Side-chain preferences of a nanobody against an actinomycete immunity protein 35 domain

A glutamate on a β-strand, bordered by a glycine and a leucine with accessible backbone groups, marked the site studied on this immunity protein 35 domain-containing protein from Actinomycetes. The binder was a 119-residue nanobody. All structures and binding effects described here were computed, and none was measured.

Target sequence: MPQITYDEARDLVRAQLEPGWTPGTFCLDDRKIVENDTMFVFAVGAREHLVDGDISYAVAGSVPVVYKETGELALLPSVDVGTDPTVTQRPNPDPTLR

Starting nanobody: EVQLLESGGGLVQPGGSLRLSCAASGRTSSGFIMAWFRQAPGKERELVSEIMGGLRTKYADSVKGRFTISRDNSKNTLYLQMNSLKPEDTAVYYCNAIRLRYRGDDEYWGQGTLVTVSS

The two are predicted to dock like this:
């Protein structure tokens, strides 16, 4: 099974989390590509928070990831991802920000 | 592999309460969509409620305010608290879990538990 690409993983996360999203307007903030050898990491939330800075729309606790080998979408605790030294980030040259 | 086993169904009078449990065997994660469906005699199976991690819950309009879905990750168990039960809630209730995956989700169903609301 070929490994999932970043774009395919991003499309999966958007397709699964955008329908029925609340509060606010769904946004996948892909201004940075965040990954390690095994997974892509995504920043999702309300556009009102992620872009406009309104903290009343902040969503707590979990970070969507897509595992590269299996294509599985999982939700990991944000603290586990944020403290994982293997996870790196780099600017995305072509962000969708939607 | 995931197996789902429901329990907690039974006979209850209108206005009563029941709590359904769905024990999962095998690994699930908060990224699974976990749900309760029900099927009344002669009707199509319908979504009652779903939960995905800490991101969302959803309820059918007919049960809002009366039913509460919850998940205990330490026990790998999904719950449905059903209050103010009505005869129209009579159905077999099924636990459902979906592992979200690029090019082919995995979907799992329990065998169901019967809830009868009758005087």
């Amino acid at each position: 099974m070929p490994q999932i690409t970043y774009d395919e993983a991003r499309d999966l996360v958007r397709a699964q989390l955008e329908p029925g999203w609340t509060p606010g307007t769904f946004c996948l903030d892909d201004r940075k590509i965040v990954e390690n050898d095994t997974m892509f990491v995504f920043a999702v939330g309300a556009r009102e928070h992620l872009v406009d800075g309104d903290i009343s729309y902040a969503v707590a606790g979990s970070v969507p990831v897509v595992y590269k080998e299996t294509g599985e979408l999982a939700l990991l605790p944000s603290v586990d991802v944020g403290t994982d030294p293997t996870v790196t980030q780099r600017p995305n040259p072509d962000p969708t920000l939607r | 592999e995931v197996q789902l086993l429901e329990s907690g169904g039974g006979l209850v009078q209108p206005g009563g309460s029941l709590r359904l449990s769905c024990a999962a065997s095998g690994r699930t994660s908060s990224g699974f969509i976990m749900a309760w469906f029900r099927q009344a005699p002669g009707k199509e199976r319908e979504l009652v409620s779903e939960i995905m991690g800490g991101l969302r819950t959803k309820y059918a309009d007919s049960v809002k305010g009366r039913f509460t879905i919850s998940r205990d990750n330490s026990k790998n168990t999904l719950y449905l608290q059903m209050n103010s039960l009505k005869p129209e809630d009579t159905a077999v209730y099924y636990c459902n879990a979906i592992r979200l995956r690029y090019r082919g989700d995995d979907e799992y169903w329990g065998q169901g538990t019967l809830v009868t609301v009758s005087s």

Residues were numbered sequentially along each chain, not by an antibody scheme. At the start, the nanobody's CDR3 loop ran along target Gly71, Glu72 and Leu73 and reached helical Glu8 and Gln16. CDR2 met target Gln16, Leu17 and Leu75, and CDR1 touched the Leu75 backbone. Each round mutated the best nanobody so far, termed the template.

Round 1. When Met52Leu/Gly54Glu was introduced into CDR2, predicted binding improved. Met52 had packed against target Leu17 and Leu75, whereas Leu52 only grazed Gln16 and Leu17. Glu54 brushed target Gly61 and Ser62, where glycine had made no steady contact. These light contacts did not explain the gain. Both mutations entered the template.

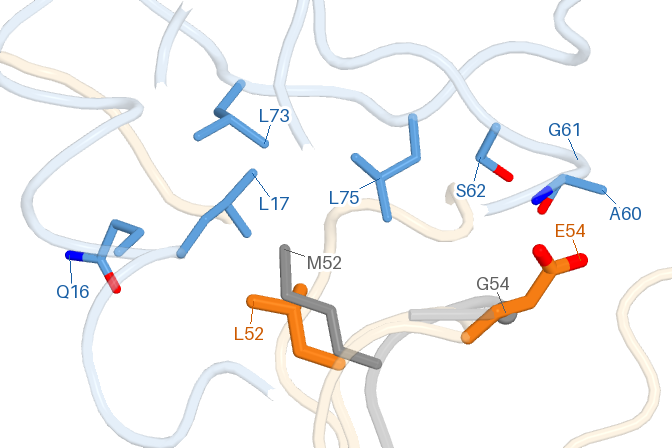
Met52Leu/Gly54Glu near target Gln16, Leu17, Gly61, Ser62 and Leu75, with old side chains gray, new ones orange and target residues blue. Here and below, any dashes link polar atoms that lie close in one sampled model; the discussion ignores those that don't recur across predictions.

Round 2. With Leu52Ile/Glu54Asp in place, the target was predicted to be engaged less well than by the template. Ile52 packed on target Gln16 and Leu17, Asp54 hydrogen-bonded to Ser62, and nanobody Arg56 reached Leu17. However, nanobody Leu55 lost target Leu17 and Arg101 lost Gly71, possibly outweighing these gains. The pair was discarded.

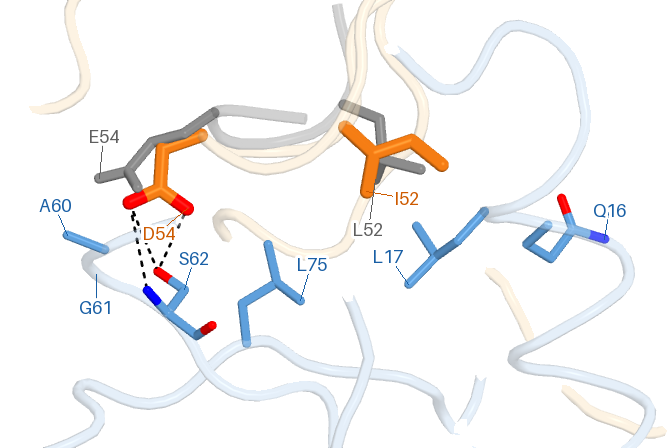
Leu52Ile/Glu54Asp near target Gln16, Leu17 and Ser62.

Round 3. On substitution of Leu100Met/Tyr102His in CDR3, expected affinity fell sharply, and no reliable pose emerged. Leu100 had packed on target Gln16 and Tyr102 on Ile4 and Glu8, while their backbones hydrogen-bonded to Leu73 and Gly71, respectively. A more flexible chain and a smaller ring may have supported this strand pairing poorly. Neither was kept.

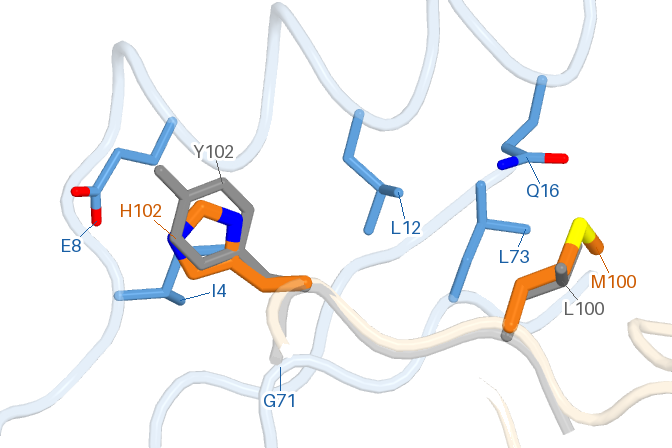
Leu100Met/Tyr102His among target Ile4, Glu8, Gln16, Gly71 and Leu73.

Round 4. The effect of Arg99Tyr/Tyr102Arg was to reduce predicted binding greatly, leaving the complex unresolved. Tyrosine could not reproduce the salt bridge from Arg99 to target Glu72, and arginine lacked the ring that had rested on target Ile4 and Glu8. Either loss could have been responsible, and the template stood.

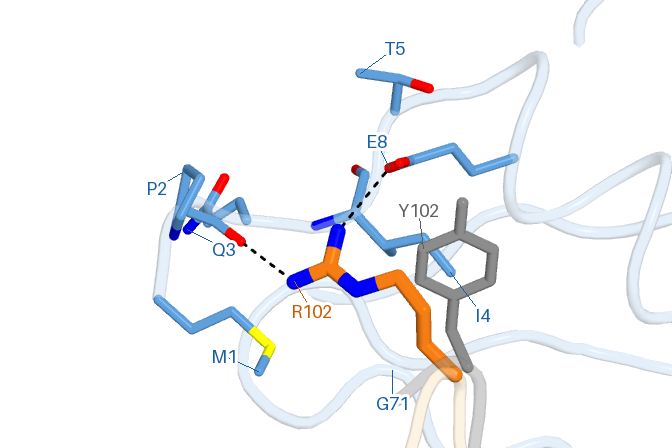
Tyr102Arg near target Ile4, Glu8 and Gly71.

Round 5. When Ser29Ala/Glu54Tyr was introduced, modelled binding declined. Tyr54 packed on target Ala60, Gly61 and Ser62 and hydrogen-bonded to their backbone, and nanobody Leu100 gained packing on Leu73. But CDR1 position 29 lost its faint contact with target Glu72, and the Arg99 salt bridge to that residue disappeared, perhaps at greater cost. The variant was dropped.

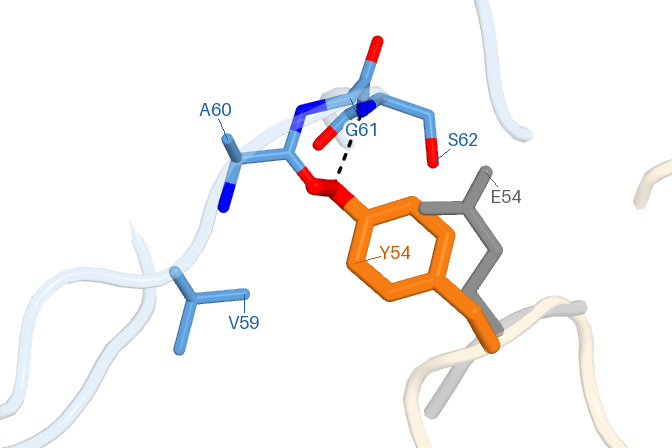
Glu54Tyr beside target Ala60, Gly61 and Ser62.

Round 6. With Leu100Phe/Arg101Thr in place, predicted engagement was far weaker, and the nanobody could not be placed with confidence. Phenylalanine may have been too bulky beside target Gln16, or threonine too short to replace the packing of Arg101 on target Gly71 and Glu72. Both were set aside.

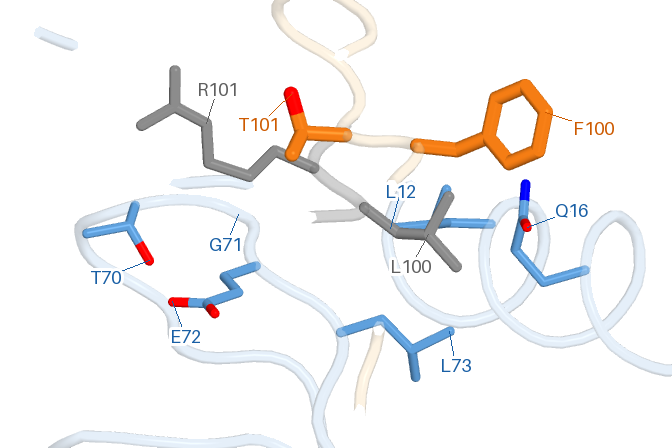
Leu100Phe/Arg101Thr near target Gln16, Gly71, Glu72 and Leu73.

Round 7. Following Leu55Asn/Arg99Glu, expected affinity decreased steeply, with no dependable pose. A polar amide replaced the leucine that had packed on target Leu17 and Leu75, and an acid replaced the partner of target Glu72. Lost hydrophobic contact and charge repulsion were both plausible causes. The template was retained.

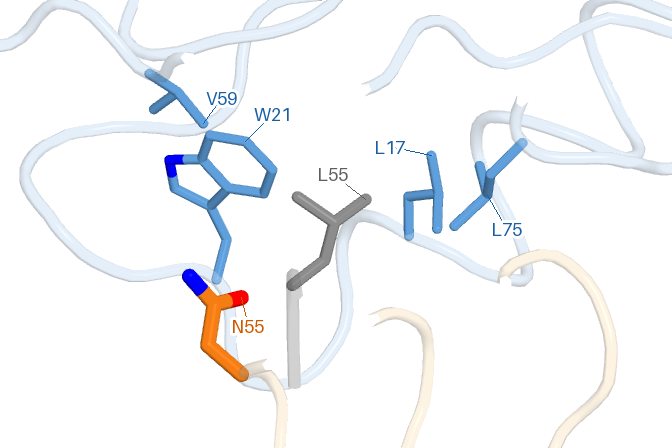
Leu55Asn near target Leu17 and Leu75, with the variant laid onto the earlier design's pose.

Round 8. What Thr57Ile/Leu100Ile did to predicted binding was improve it. Position 57 in CDR2 made no steady contact before or after. Ile100 kept its contact with target Gln16 and the backbone bond to Leu73, and added packing on Leu12 and Leu73. Nanobody Glu54 also bonded to the target Ser62 backbone. Isoleucine suits extended strands and may have filled this hydrophobic patch better, although its effect was not isolated. Both mutations were carried forward.

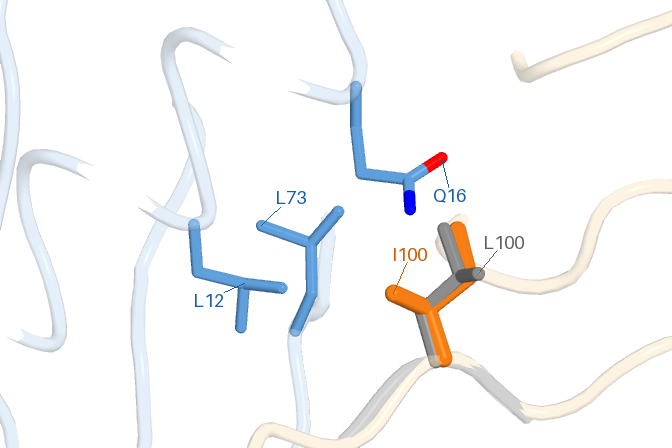
Leu100Ile among target Leu12, Gln16 and Leu73.

Round 9. When Ser30Thr was introduced into CDR1, predicted binding held steady. Both hydroxyl-bearing residues hydrogen-bonded to the target Leu75 backbone. A new salt bridge from nanobody Arg27 to target Glu72 brought no evident benefit, and Ser30 stayed.

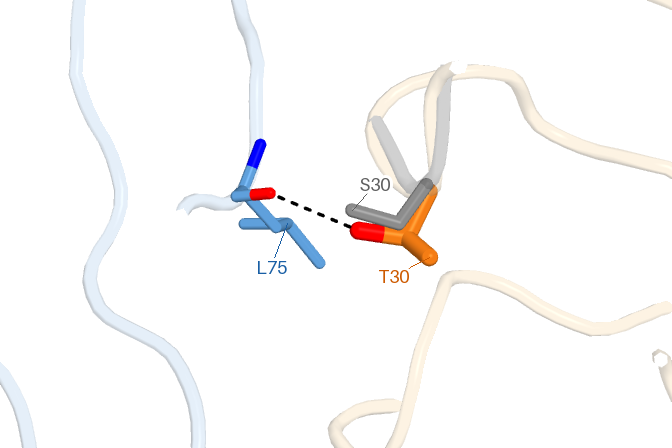
Ser30Thr beside target Leu75.

Round 10. With Lys58Arg in CDR2, the modelled nanobody engaged the target better than the template did. Lysine had lacked a steady partner, whereas arginine hydrogen-bonded to the target Pro19 backbone, probably helped by its longer reach and additional donors. Nanobody Arg56 also gained a bond to target Gln16. Arg58 joined the template.

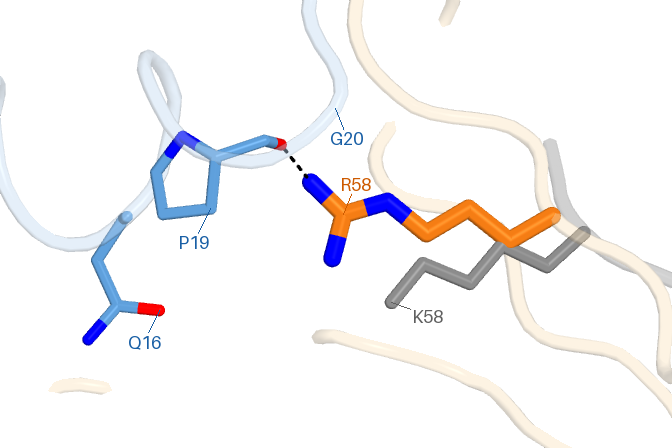
Lys58Arg near target Gln16, Pro19 and Gly20.

Round 11. After Thr28Ile in CDR1, expected affinity stayed about the same. Neither residue contacted the target steadily. Added packing of nanobody Glu54 on target Gly61 and Ser62, and of Tyr102 on Gly71, made no clear difference. The template was unchanged.

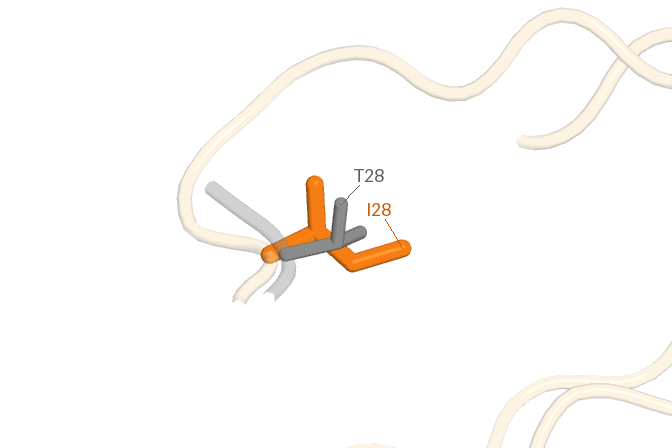
Thr28Ile, with no target residue close enough to be drawn.

Round 12. Arg103Lys/Asp106Glu did essentially nothing to predicted binding. Both CDR3 mutations conserved charge, and neither position had a steady target contact in this template or the variant. Although nanobody Arg101 gained a salt bridge to target Glu72, the pair was not adopted.

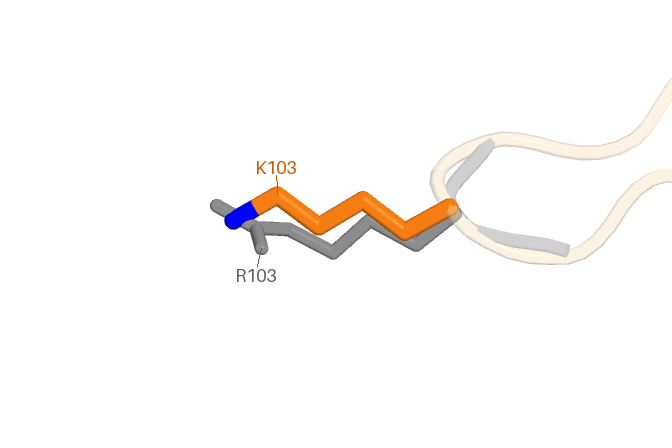
Arg103Lys, with no target residue near enough to be shown.

Round 13. When Ile100Thr was introduced alone, computed binding declined severely and the pose became uncertain. Threonine kept the β-branch but was smaller and polar, suggesting that branching could not replace hydrophobic packing on target Leu12, Gln16 and Leu73. Ile100 remained.

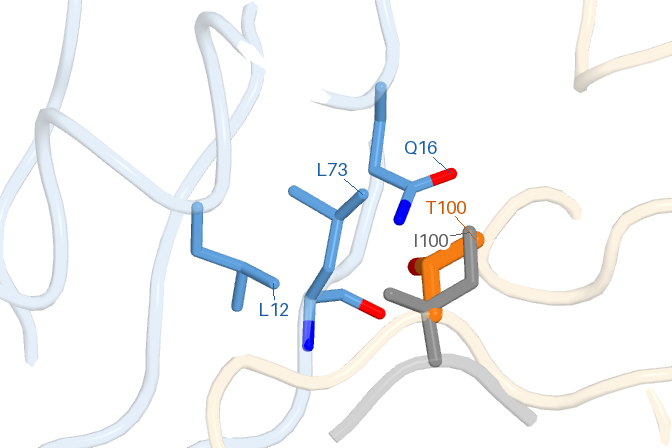
Ile100Thr near target Leu12, Gln16 and Leu73, with the variant superposed on the earlier design's pose.

Round 14. With Leu52Val/Arg99Asn in place, the target was predicted to be engaged far less well, and no trustworthy pose was found. Valine shortened a side chain that by then packed on target Leu75, while neutral asparagine removed the salt bridge to Glu72. Their contributions could not be separated, and neither was retained.

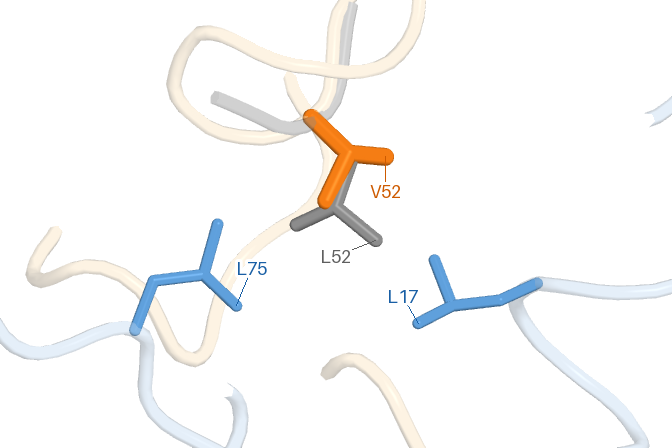
Leu52Val near target Leu17 and Leu75, with the variant overlaid on the earlier design's pose.

Round 15. On introduction of Thr28Ile/Ile33Leu into CDR1, expected affinity increased. Ile33 had grazed target Gln16, but neither new residue made steady contact. Nanobody Glu54 gained packing on target Gly61 and Ser62, as in round 11, and Leu55 lost Leu75. Since Thr28Ile alone had been neutral, Leu33 was implicated, alone or in combination, though the contacts did not show why. Both entered the template.

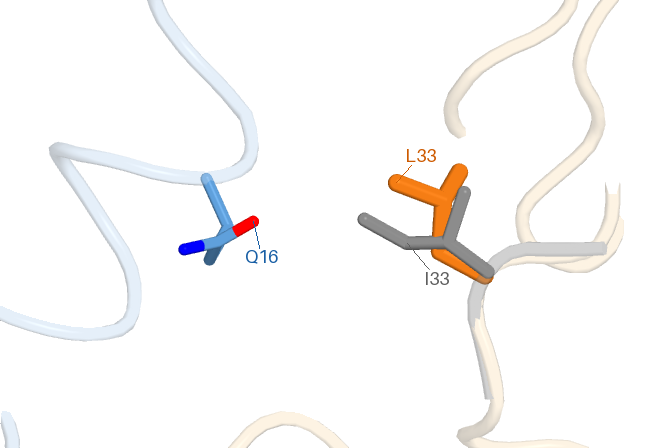
Ile33Leu near target Gln16.

Round 16. The effect of Arg101Val was a large reduction in predicted binding. Arginine had lain along target Thr70, Gly71 and Glu72, whereas valine reached only Glu72. Nanobody Glu54 also lost its packing on target Gly61 and Ser62, and Arg103 lost Met1. A long side chain appeared necessary to span this stretch, and Arg101 was kept.

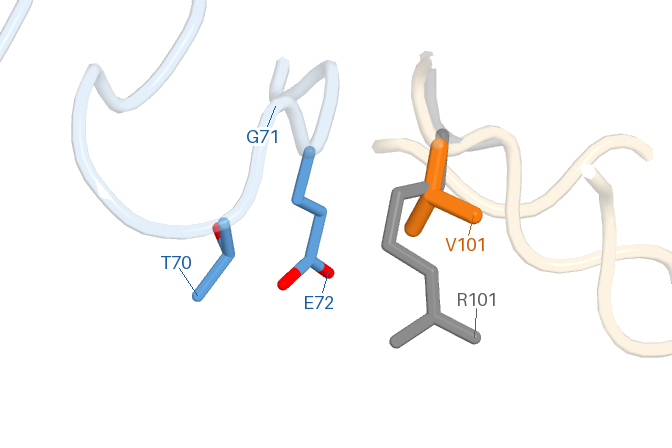
Arg101Val beside target Thr70, Gly71 and Glu72.

Round 17. When Leu55Asp was introduced, modelled binding declined markedly. Leucine had packed on target Leu17 and Pro64, but aspartate held no steady contact, probably because its charge suited this nonpolar surface poorly. Neighboring Glu54 lost its packing on target Gly61 and its bonds to Ser62, although Arg56 gained Leu17. The mutation was discarded.

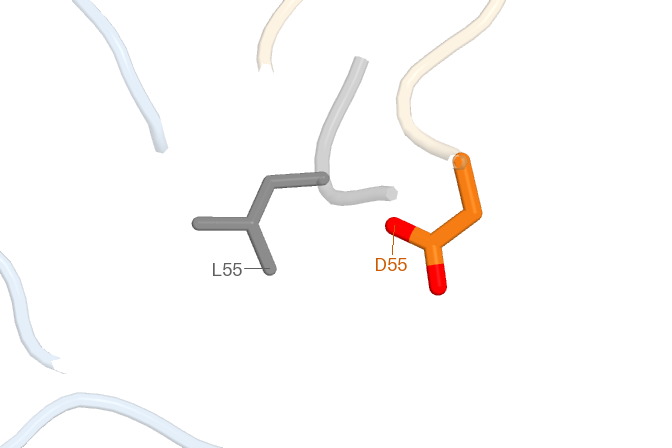
Leu55Asp, with the old binder laid onto the new pose and no target residue close enough to be drawn.

Round 18. With the reversions Arg58Lys/Ile100Leu in place, predicted engagement was worse than the template's. Lys58 lost the contacts with target Pro19 and Gly20, and Leu100 kept Gln16 and Leu73 but lost Leu12. Nanobody Glu54 also lost target Gly61, and Arg103 its bond to the Pro2 backbone. The result agreed with rounds 8 and 10, and the template stood.

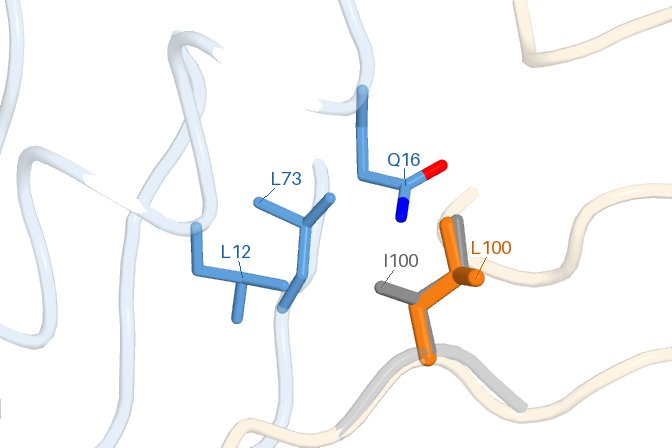
Ile100Leu among target Leu12, Gln16 and Leu73.

The best design, from round 15, carried Thr28Ile/Ile33Leu/Met52Leu/Gly54Glu/Thr57Ile/Lys58Arg/Leu100Ile. It was predicted to bind far better than the starting nanobody, with a confidently modelled interface.

Final nanobody: EVQLLESGGGLVQPGGSLRLSCAASGRISSGFLMAWFRQAPGKERELVSEILGELRIRYADSVKGRFTISRDNSKNTLYLQMNSLKPEDTAVYYCNAIRIRYRGDDEYWGQGTLVTVSS

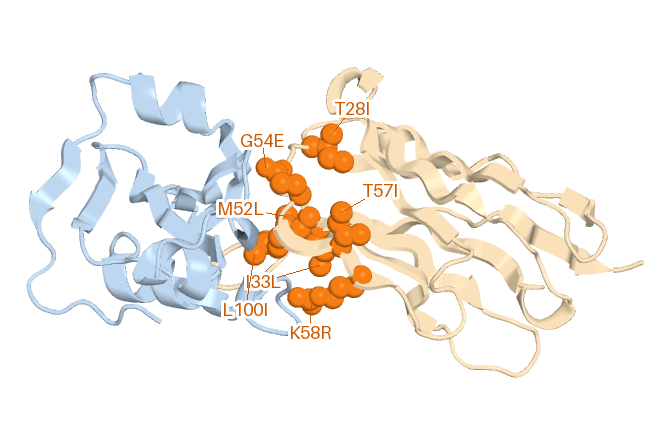
The whole final complex, with the target pale blue, the nanobody pale orange and side chains that differ from the start as orange spheres.

The predictions favored a CDR3 paired through its backbone with target Gly71 and Leu73. Along it, they favored Arg99 opposite target Glu72, hydrophobic Ile100 against Leu12, Gln16 and Leu73, long Arg101 across Thr70 to Glu72, and aromatic Tyr102 on Ile4 and Glu8. In CDR2, they favored leucines at 52 and 55 for target Leu75, Leu17 and Pro64, Glu54 beside Ser62, and Arg58 reaching the Pro19 backbone, with Arg56 bonding to Gln16. In CDR1, either serine or threonine served at 30, and Leu33 appeared helpful without steady contact.

The clearest changes to avoid were an acid at nanobody position 55, a small polar residue at 100 and a short one at 101. Every variant replacing Arg99 or Tyr102 was also predicted to bind far worse, although each carried a second mutation. Added contacts did not reliably improve predicted binding, particularly when established ones were lost.